Interviewer: This site on tRNA pseudouridine synthase B from Bacteroidota mixes exposed hydrophobic side chains with acidic ones. How does a nanobody cover the greasy patches while accommodating the charges beside them?

The target sequence is: MNFKTGEVLYFNKPLEWTSFNLVAKVRGALRKKLNVKKIKVGHAGTLDPLATGVMIICTGKATKRIEEFQYQTKEYIANIKLGATTPSYDLEHEIDATYPTSHLTKELVEKTLKSFIGEIQQIPPSFSACKIEGKRAYDLARKGEEVNLKPKLLVIDDIELLDCNLPDISIRVVCSKGTYIRALARDIGEALNSGAHLTGLIRIRVGNITLDDCMDPDNFYEWLDSQEIEEE

The starting nanobody, numbered sequentially along its chain, is: QVQLVESGGGMVQPGGSLRLSCAASGFTFRFSIMSWVRRAPGKGPEWVSTIGFYGKKINYADSVKGRFTISRDNAKNTLYLQMNSLKPEDTALYYCAAKFLLFNRYHWGQGTQVTVSS

Modelled complex:
């Protein structure tokens, strides 16, 4: 292993960690193990704190490859509650509105999900990393300022209904970079003449990297101690 | 309704082999983490092996490593355990267990008895 010339590491991000928490843990461990003041460490695609799953971490010169991973297709499994929304369209906030659900059927849900396959226009969620005039949308939304986000063209390669226990559903989504599953949940709820928000989210694949390729961050120090470290 | 049905147990002499199967229904098998757990007479549950969604991430207890092979067939919703070089201490009731994705729940089968005796 040579972390200065670069390595690509695969982690399963734990629930309630930020993507930055994971990067900081890896950087700190490498600084100590290598006895250095600085080492480049970055991630190849943000996961929300309430999401788990595949996080690709690049070290050293491999940080130049972050964009390659960011453009790869993503695969998610999402739990969605129909009939209610939150401001963030996940469980970071409390329910702010409820909607009718008595008209919902498994058949209607399947039909509606299929209508999202292909090219779609998606308005990013107010609590997002996208920028408005040099400021990130989540900074504006957290300050209570009005946020005007424009639609972005995205590609949904596939959506599959995995479980339907109305008003709760579980779906599999295969999509392009920049897709916000929180916004997709919102849009599905609206298309059903109801509302929706995420109650769970896991990224199970980035390109060819799956959860099976990932290590638990709690095992990182032990794994690192078992590696032969090369010097330049 | 979630069901896990183990089969393939029986009596075998030391050094012999058995193949256990677990047929699954009532849930999305291909997105469940699957495990084998055993309970020897007078003992509590002992984890044997775990296999991830895609069959690439596989872990074994030290006591069975090199002798047992876990596998899955997602098209048939079936989990397997190939047990070779069996020892008397492998005698136990073997359970199939499933952990559902995004739920903190485990489901268990009824178990299949493996008896290794000289």
């Amino acid at each position: 292993m040579n972390f200065k010339t670069g390595e690509v590491l695969y982690f399963n991000k734990p629930l309630e960690w930020t993507s930055f928490n994971l990067v900081a843990k890896v950087r700190g461990a490498l600084r100590k193990k290598l006895n250095v003041k600085k080492i480049k460490v970055g991630h190849a695609g943000t996961l929300d704190p309430l999401a788990t799953g595949v996080m690709i971490i690049c070290t050293g010169k491999a940080t130049k490859r972050i964009e390659e991973f960011q453009y790869q297709t993503k695969e998610y499994i999402a739990n969605i509650k129909l009939g209610a929304t939150t401001p963030s369209y996940d469980l970071e906030h409390e329910i702010d509105a409820t909607y009718p659900t008595s008209h919902l059927t498994k058949e209607l849900v399947e039909k509606t999900l299929k209508s999202f396959i292909g090219e779609i226009q998606q308005i990013p969620p107010s609590f997002s990393a996208c920028k408005i005039e040099g400021k990130r949308a989540y900074d504006l939304a957290r300050k209570g300022e009005e946020v005007n986000l424009k639609p972005k063209l995205l590609v949904i390669d596939d959506i599959e209904l995995l479980d339907c226990n109305l008003p709760d559903i579980s779906i599999r989504v295969v999509c392009s970079k920049g897709t916000y599953i929180r916004a997709l949940a919102r849009d599905i709820g609206e298309a059903l003449n109801s509302g929706a928000h995420l109650t769970g989210l896991i990224r199970i694949r980035v390109g060819n990297i799956t959860l099976d390729d990932c290590m638990d961050p709690d095992n990182f120090y032990e794994w690192l101690d078992s590696q032969e470290i090369e010097e330049e | 309704q979630v069901q896990l049905v183990e089969s393939g147990g029986g009596m075998v002499q030391p050094g012999g082999s058995l193949r256990l199967s677990c047929a699954a229904s009532g849930f999305t098998f291909r997105f469940s983490i699957m495990s084998w757990v055993r309970r020897a007479p007078g003992k509590g549950p002992e984890w044997v092996s775990t296999i991830g969604f895609y069959g690439k991430k596989i872990n074994y207890a030290d006591s069975v490593k090199g002798r047992f092979t876990i596998s899955r067939d997602n098209a048939k919703n079936t989990l397997y355990l190939q047990m070779n070089s069996l020892k008397p201490e492998d005698t136990a009731l073997y359970y199939c267990a499933a952990k559902f994705l995004l739920f903190n729940r485990y489901h268990w089968g009824q178990g299949t008895q493996v008896t290794v005796s000289s």

Designer: Every structure and outcome here is a prediction, with no binding measurements behind it. Initially, the binder's Phe31 in CDR1 and Leu101 and Leu102 in CDR3 cover the target's strands, while the CDR2 backbone hydrogen-bonds to target Asp212 in a helix.

Interviewer: What does F31N+G52Q+L102T do?

Designer: Computed binding goes down. Binder Phe31 and Leu102 both rest against target Ile77, so polar replacements probably weaken that hydrophobic cover, and glutamine adds bulk near target Asp212. The design has no reliable pose, and the edits cannot be judged separately.

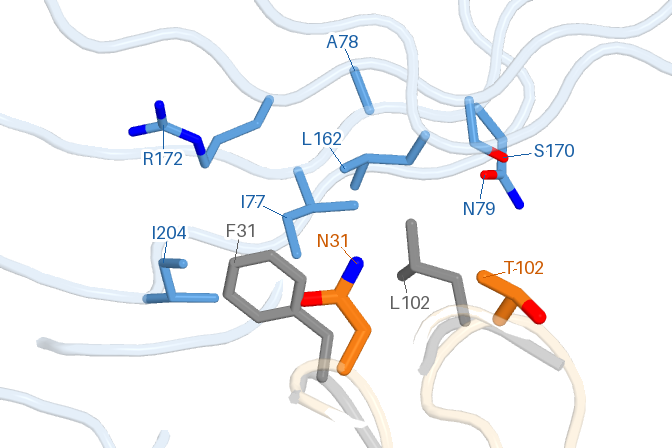
L102T and F31N overlaid on the earlier pose near target Ile77 and Leu162, with old side chains gray, new ones orange and target residues blue. In every panel, a dashed line is a polar contact in that particular model; only those that persist from model to model count as bonds in the text.

Interviewer: And G55N+L101V+L102R?

Designer: It is inferior to the start by the score. Both binder leucines originally touch target Ile202. Shortening one and charging the other may spoil that fit, though the new contacts are uncertain.

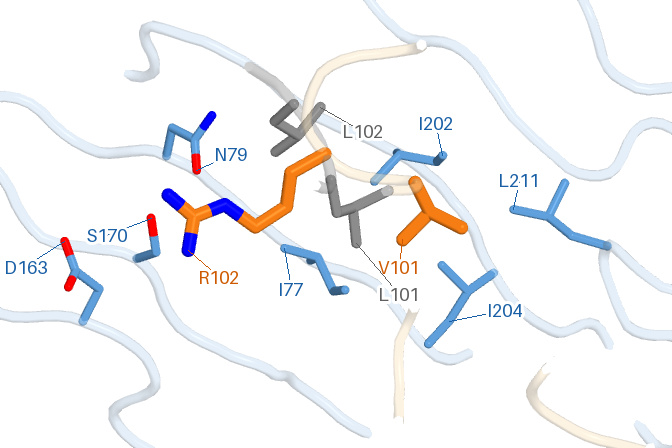
L102R and L101V near target Ile77, Asn79 and Ile202.

Interviewer: What about Y54A?

Designer: It is predicted to improve binding, and this design becomes the current lead. Binder Tyr54 lies against target Thr210 and Asp212; alanine keeps the Asp212 packing and backbone hydrogen bond. Binder Thr28 and Lys57 each lose a hydrogen bond, so the contacts do not explain the gain.

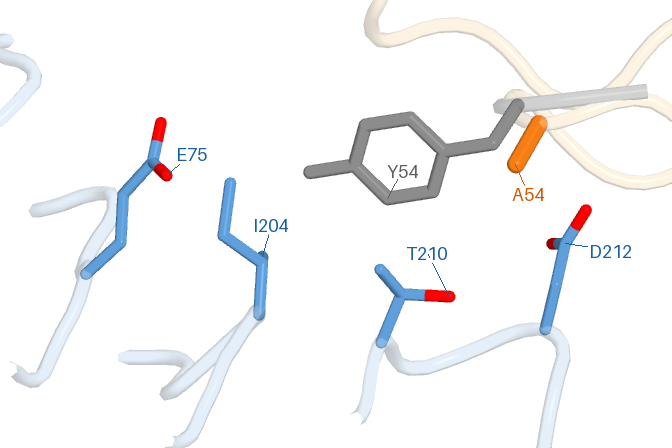
Y54A beside target Thr210 and Asp212.

Interviewer: With Ala54 in place, how does R30Q fare?

Designer: Computed binding drops sharply. Binder Arg30 forms a salt bridge with target Glu160, despite the like charge of target Arg172 nearby. Neutral glutamine cannot replace that pairing, which may be why no dependable pose emerges.

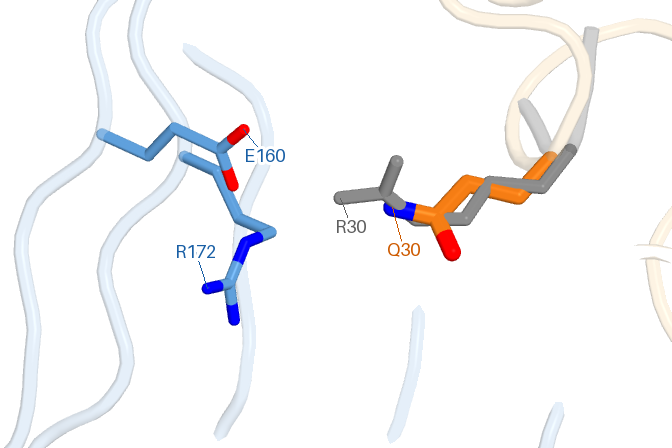
R30Q near target Glu160 and Arg172.

Interviewer: What happens with F53H+F100D+F103R?

Designer: This design is far superior by the score and becomes the current lead. Binder Phe103 only grazes the target, whereas Arg103 forms a salt bridge with target Asp163. Binder His53 rests on target Ile204, where phenylalanine meets Leu211, and position 100 has no consistent contact either way. The new charge pair plausibly contributes, but no edit is isolated.

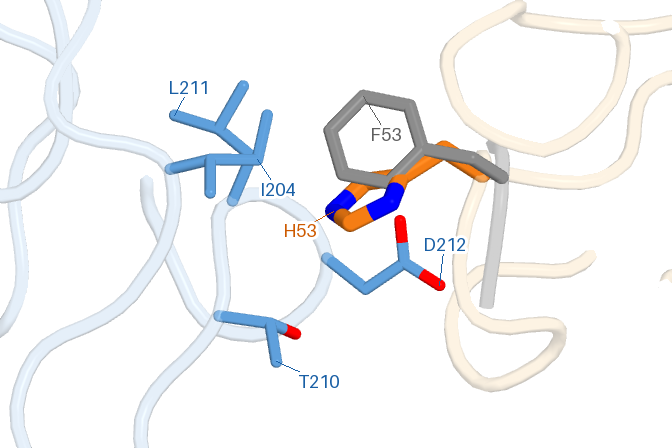
F53H among target Ile204, Leu211 and Asp212.

Interviewer: How does H53Y+L102D compare?

Designer: It is expected to hurt badly. Binder Asp102 keeps the backbone hydrogen bond to target Asn79 but loses leucine's packing against Ile77, Leu162 and Ser170. A carboxylate probably suits that largely nonpolar patch poorly. Binder Tyr53 also trades target Ile204 for Leu211.

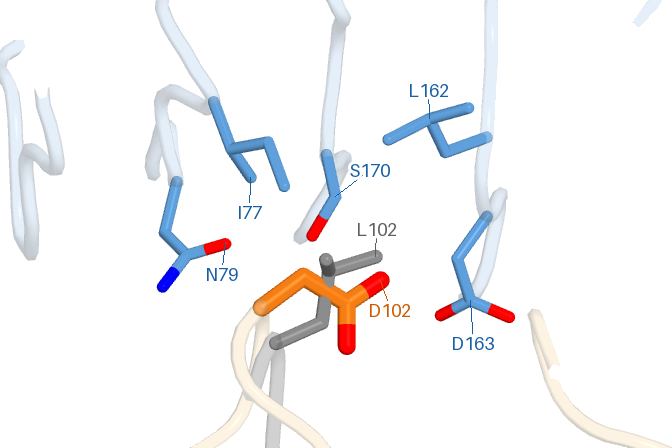
L102D near target Ile77, Asn79 and Leu162.

Interviewer: And K56R?

Designer: Computed binding is essentially unchanged, so lysine stays. Either binder residue lies against target Asp212 and pairs with Asp213, while a hydrogen bond moves from the target's Asn208 backbone to Thr210. The shared positive charge may make them interchangeable.

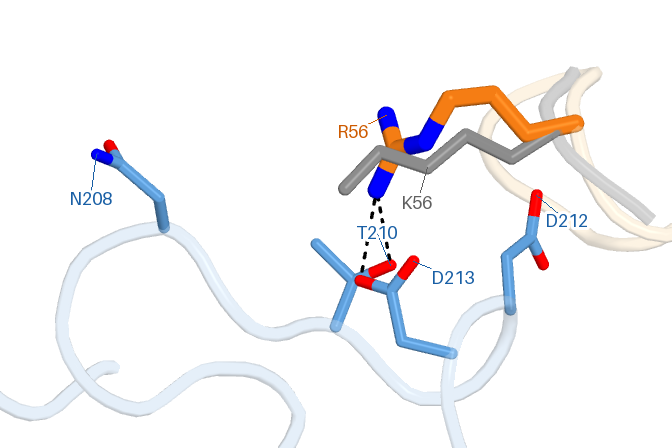
K56R beside target Asn208, Thr210 and Asp213.

Interviewer: What does G55S+L102V give?

Designer: Computed binding goes up, and both edits join the current lead. Binder Val102 loses target Ser170 but keeps Ile77, Leu162 and the Asn79 hydrogen bond, so a smaller hydrophobe seems sufficient. Binder Ser55 preserves the backbone bond to target Asp212, and His53 gains contact with target Thr210. Either edit could be responsible.

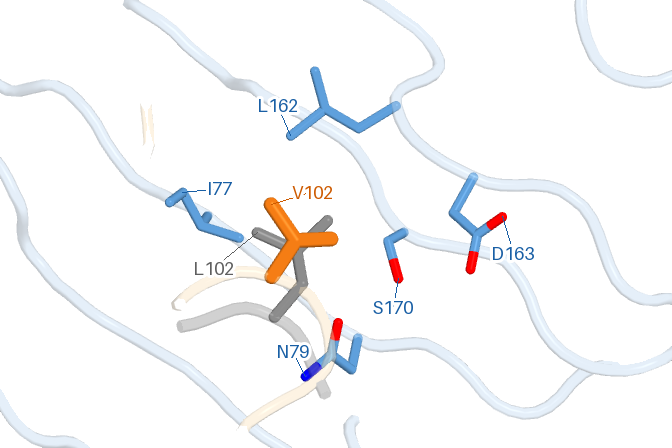
L102V near target Ile77, Leu162 and Ser170.

Interviewer: How about T28R+G52K+S55G?

Designer: It is predicted to impair binding greatly. Binder Arg28 gains a salt bridge to target Glu160 and hydrogen bonds to the target backbone, where threonine hardly makes contact. But binder Lys52 now presses on target Asp212, and His53 leaves target Ile204 and Thr210. Disturbing CDR2 may outweigh the added bonds.

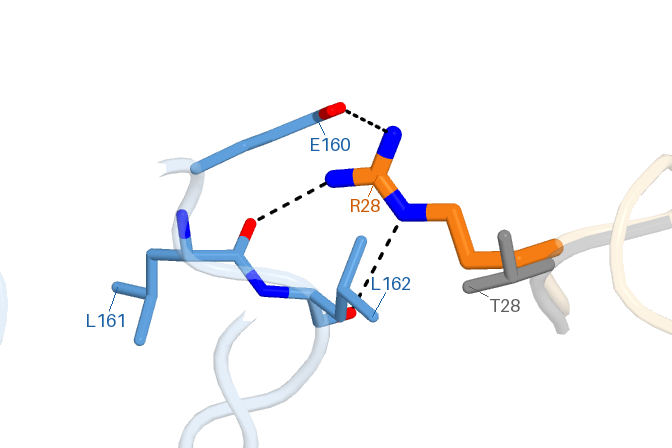
T28R beside target Glu160, Leu161 and Leu162.

Interviewer: What follows from G52S+H53Y?

Designer: By the score, it is far inferior. Binder Ser52 adds a hydrogen bond to target Asp212, and Tyr53 bonds to the backbone of target Ile204. However, binder Ala54 loses its packing and Ser55 its backbone bond, suggesting that the loop sits less well.

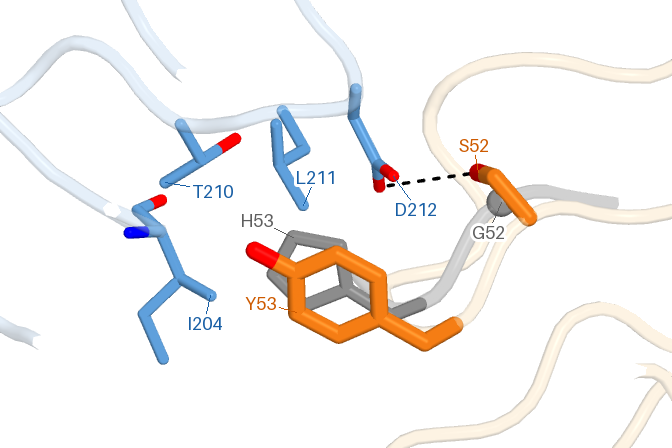
H53Y and G52S near target Ile204, Leu211 and Asp212.

Interviewer: And G52A alone?

Designer: Computed binding falls steeply. Binder Gly52 only brushes target Asp212, whereas alanine packs against it. Binder His53 loses target Ile204, and both His53 and Ala54 lose target Thr210. Even a methyl group appears to displace the loop, which fits every design with a larger residue here.

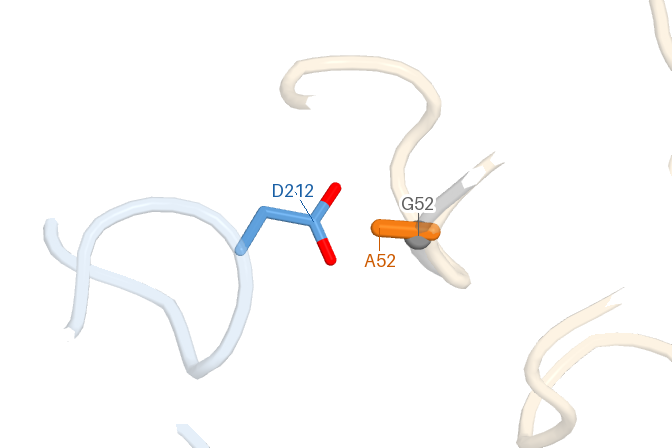
G52A beside target Asp212.

Interviewer: Where does R30L+K56D land?

Designer: It is expected to hurt severely, and its pose is unresolved. Leucine cannot keep the binder's salt bridge to target Glu160, and aspartate puts a negative charge where lysine pairs with target Asp213. Lost attraction and added repulsion are likely causes.

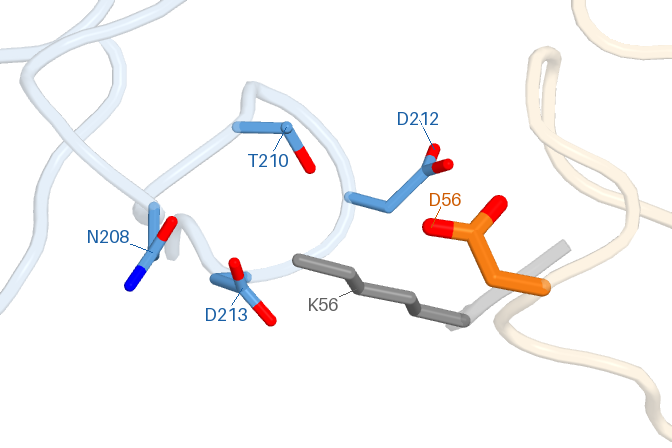
K56D near target Asp212 and Asp213.

Interviewer: What about A54Y+S55H+K56S?

Designer: The design is much inferior by the score. Binder Tyr54 gains a hydrogen bond to target Arg205, and His55 touches target Thr210. Binder Ser56, though, loses lysine's salt bridge to target Asp213, its bond to Asn208 and its packing on Asp212. The new contacts apparently do not compensate.

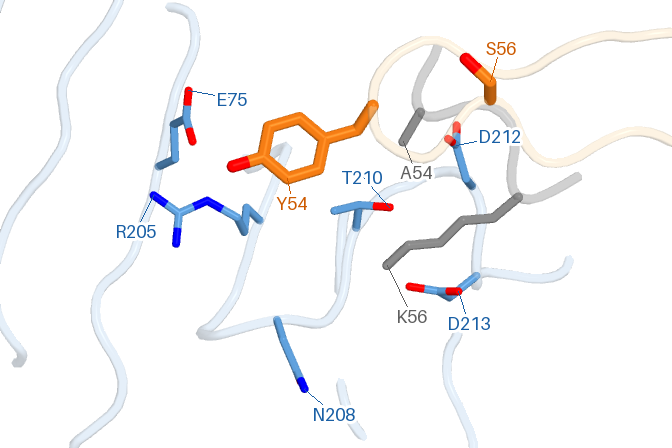
A54Y and K56S near target Arg205, Thr210 and Asp213.

Interviewer: And H53R+K56L?

Designer: These edits are predicted to impair binding substantially. Arginine replaces the binder's compact ring against target Ile204 and Thr210, while leucine removes the charge facing target Asp213. Either could matter, but there is no trustworthy pose to tell.

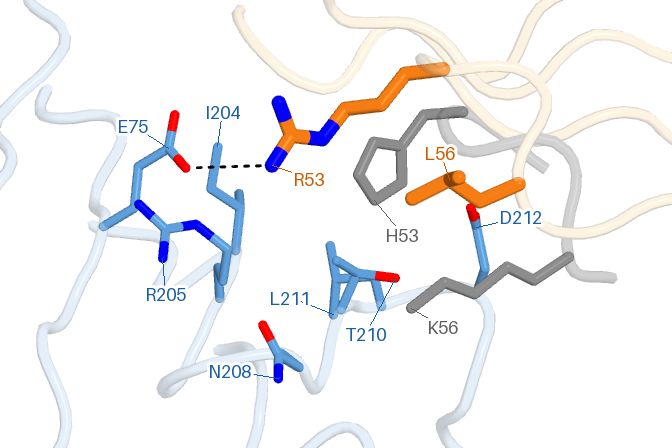
H53R and K56L near target Ile204, Thr210 and Asp213.

Interviewer: Which design is best overall?

Designer: The one carrying F53H+Y54A+G55S+F100D+L102V+F103R. It is far superior to the start by the score, with a confidently predicted interface.

Its sequence is: QVQLVESGGGMVQPGGSLRLSCAASGFTFRFSIMSWVRRAPGKGPEWVSTIGHASKKINYADSVKGRFTISRDNAKNTLYLQMNSLKPEDTALYYCAAKDLVRNRYHWGQGTQVTVSS

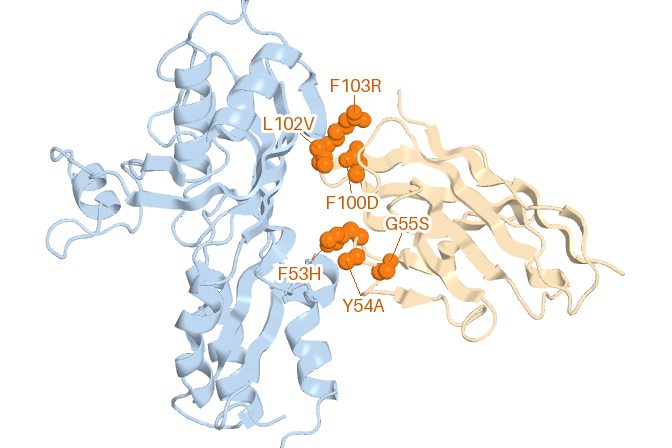
The final complex, with the target pale blue, the binder pale orange and side chains that differ from the start as orange spheres.

Interviewer: What does this target want from a binder?

Designer: The predictions favor positive side chains facing its acids: binder Arg30 at target Glu160, lysine or arginine at position 56 for target Asp213, and probably Arg103 at target Asp163. They favor hydrophobic cover over target Ile77 and Leu162, supplied by binder Phe31 and Val102. Around target Asp212, they favor a compact CDR2 that bonds through its backbone, with Gly52 followed by His53, Ala54 and Ser55.

They disfavor a side chain at binder position 52 and loss of the charge at 30. On the evidence of combined edits, they also disfavor polar residues at 102 and neutral or acidic ones at 56.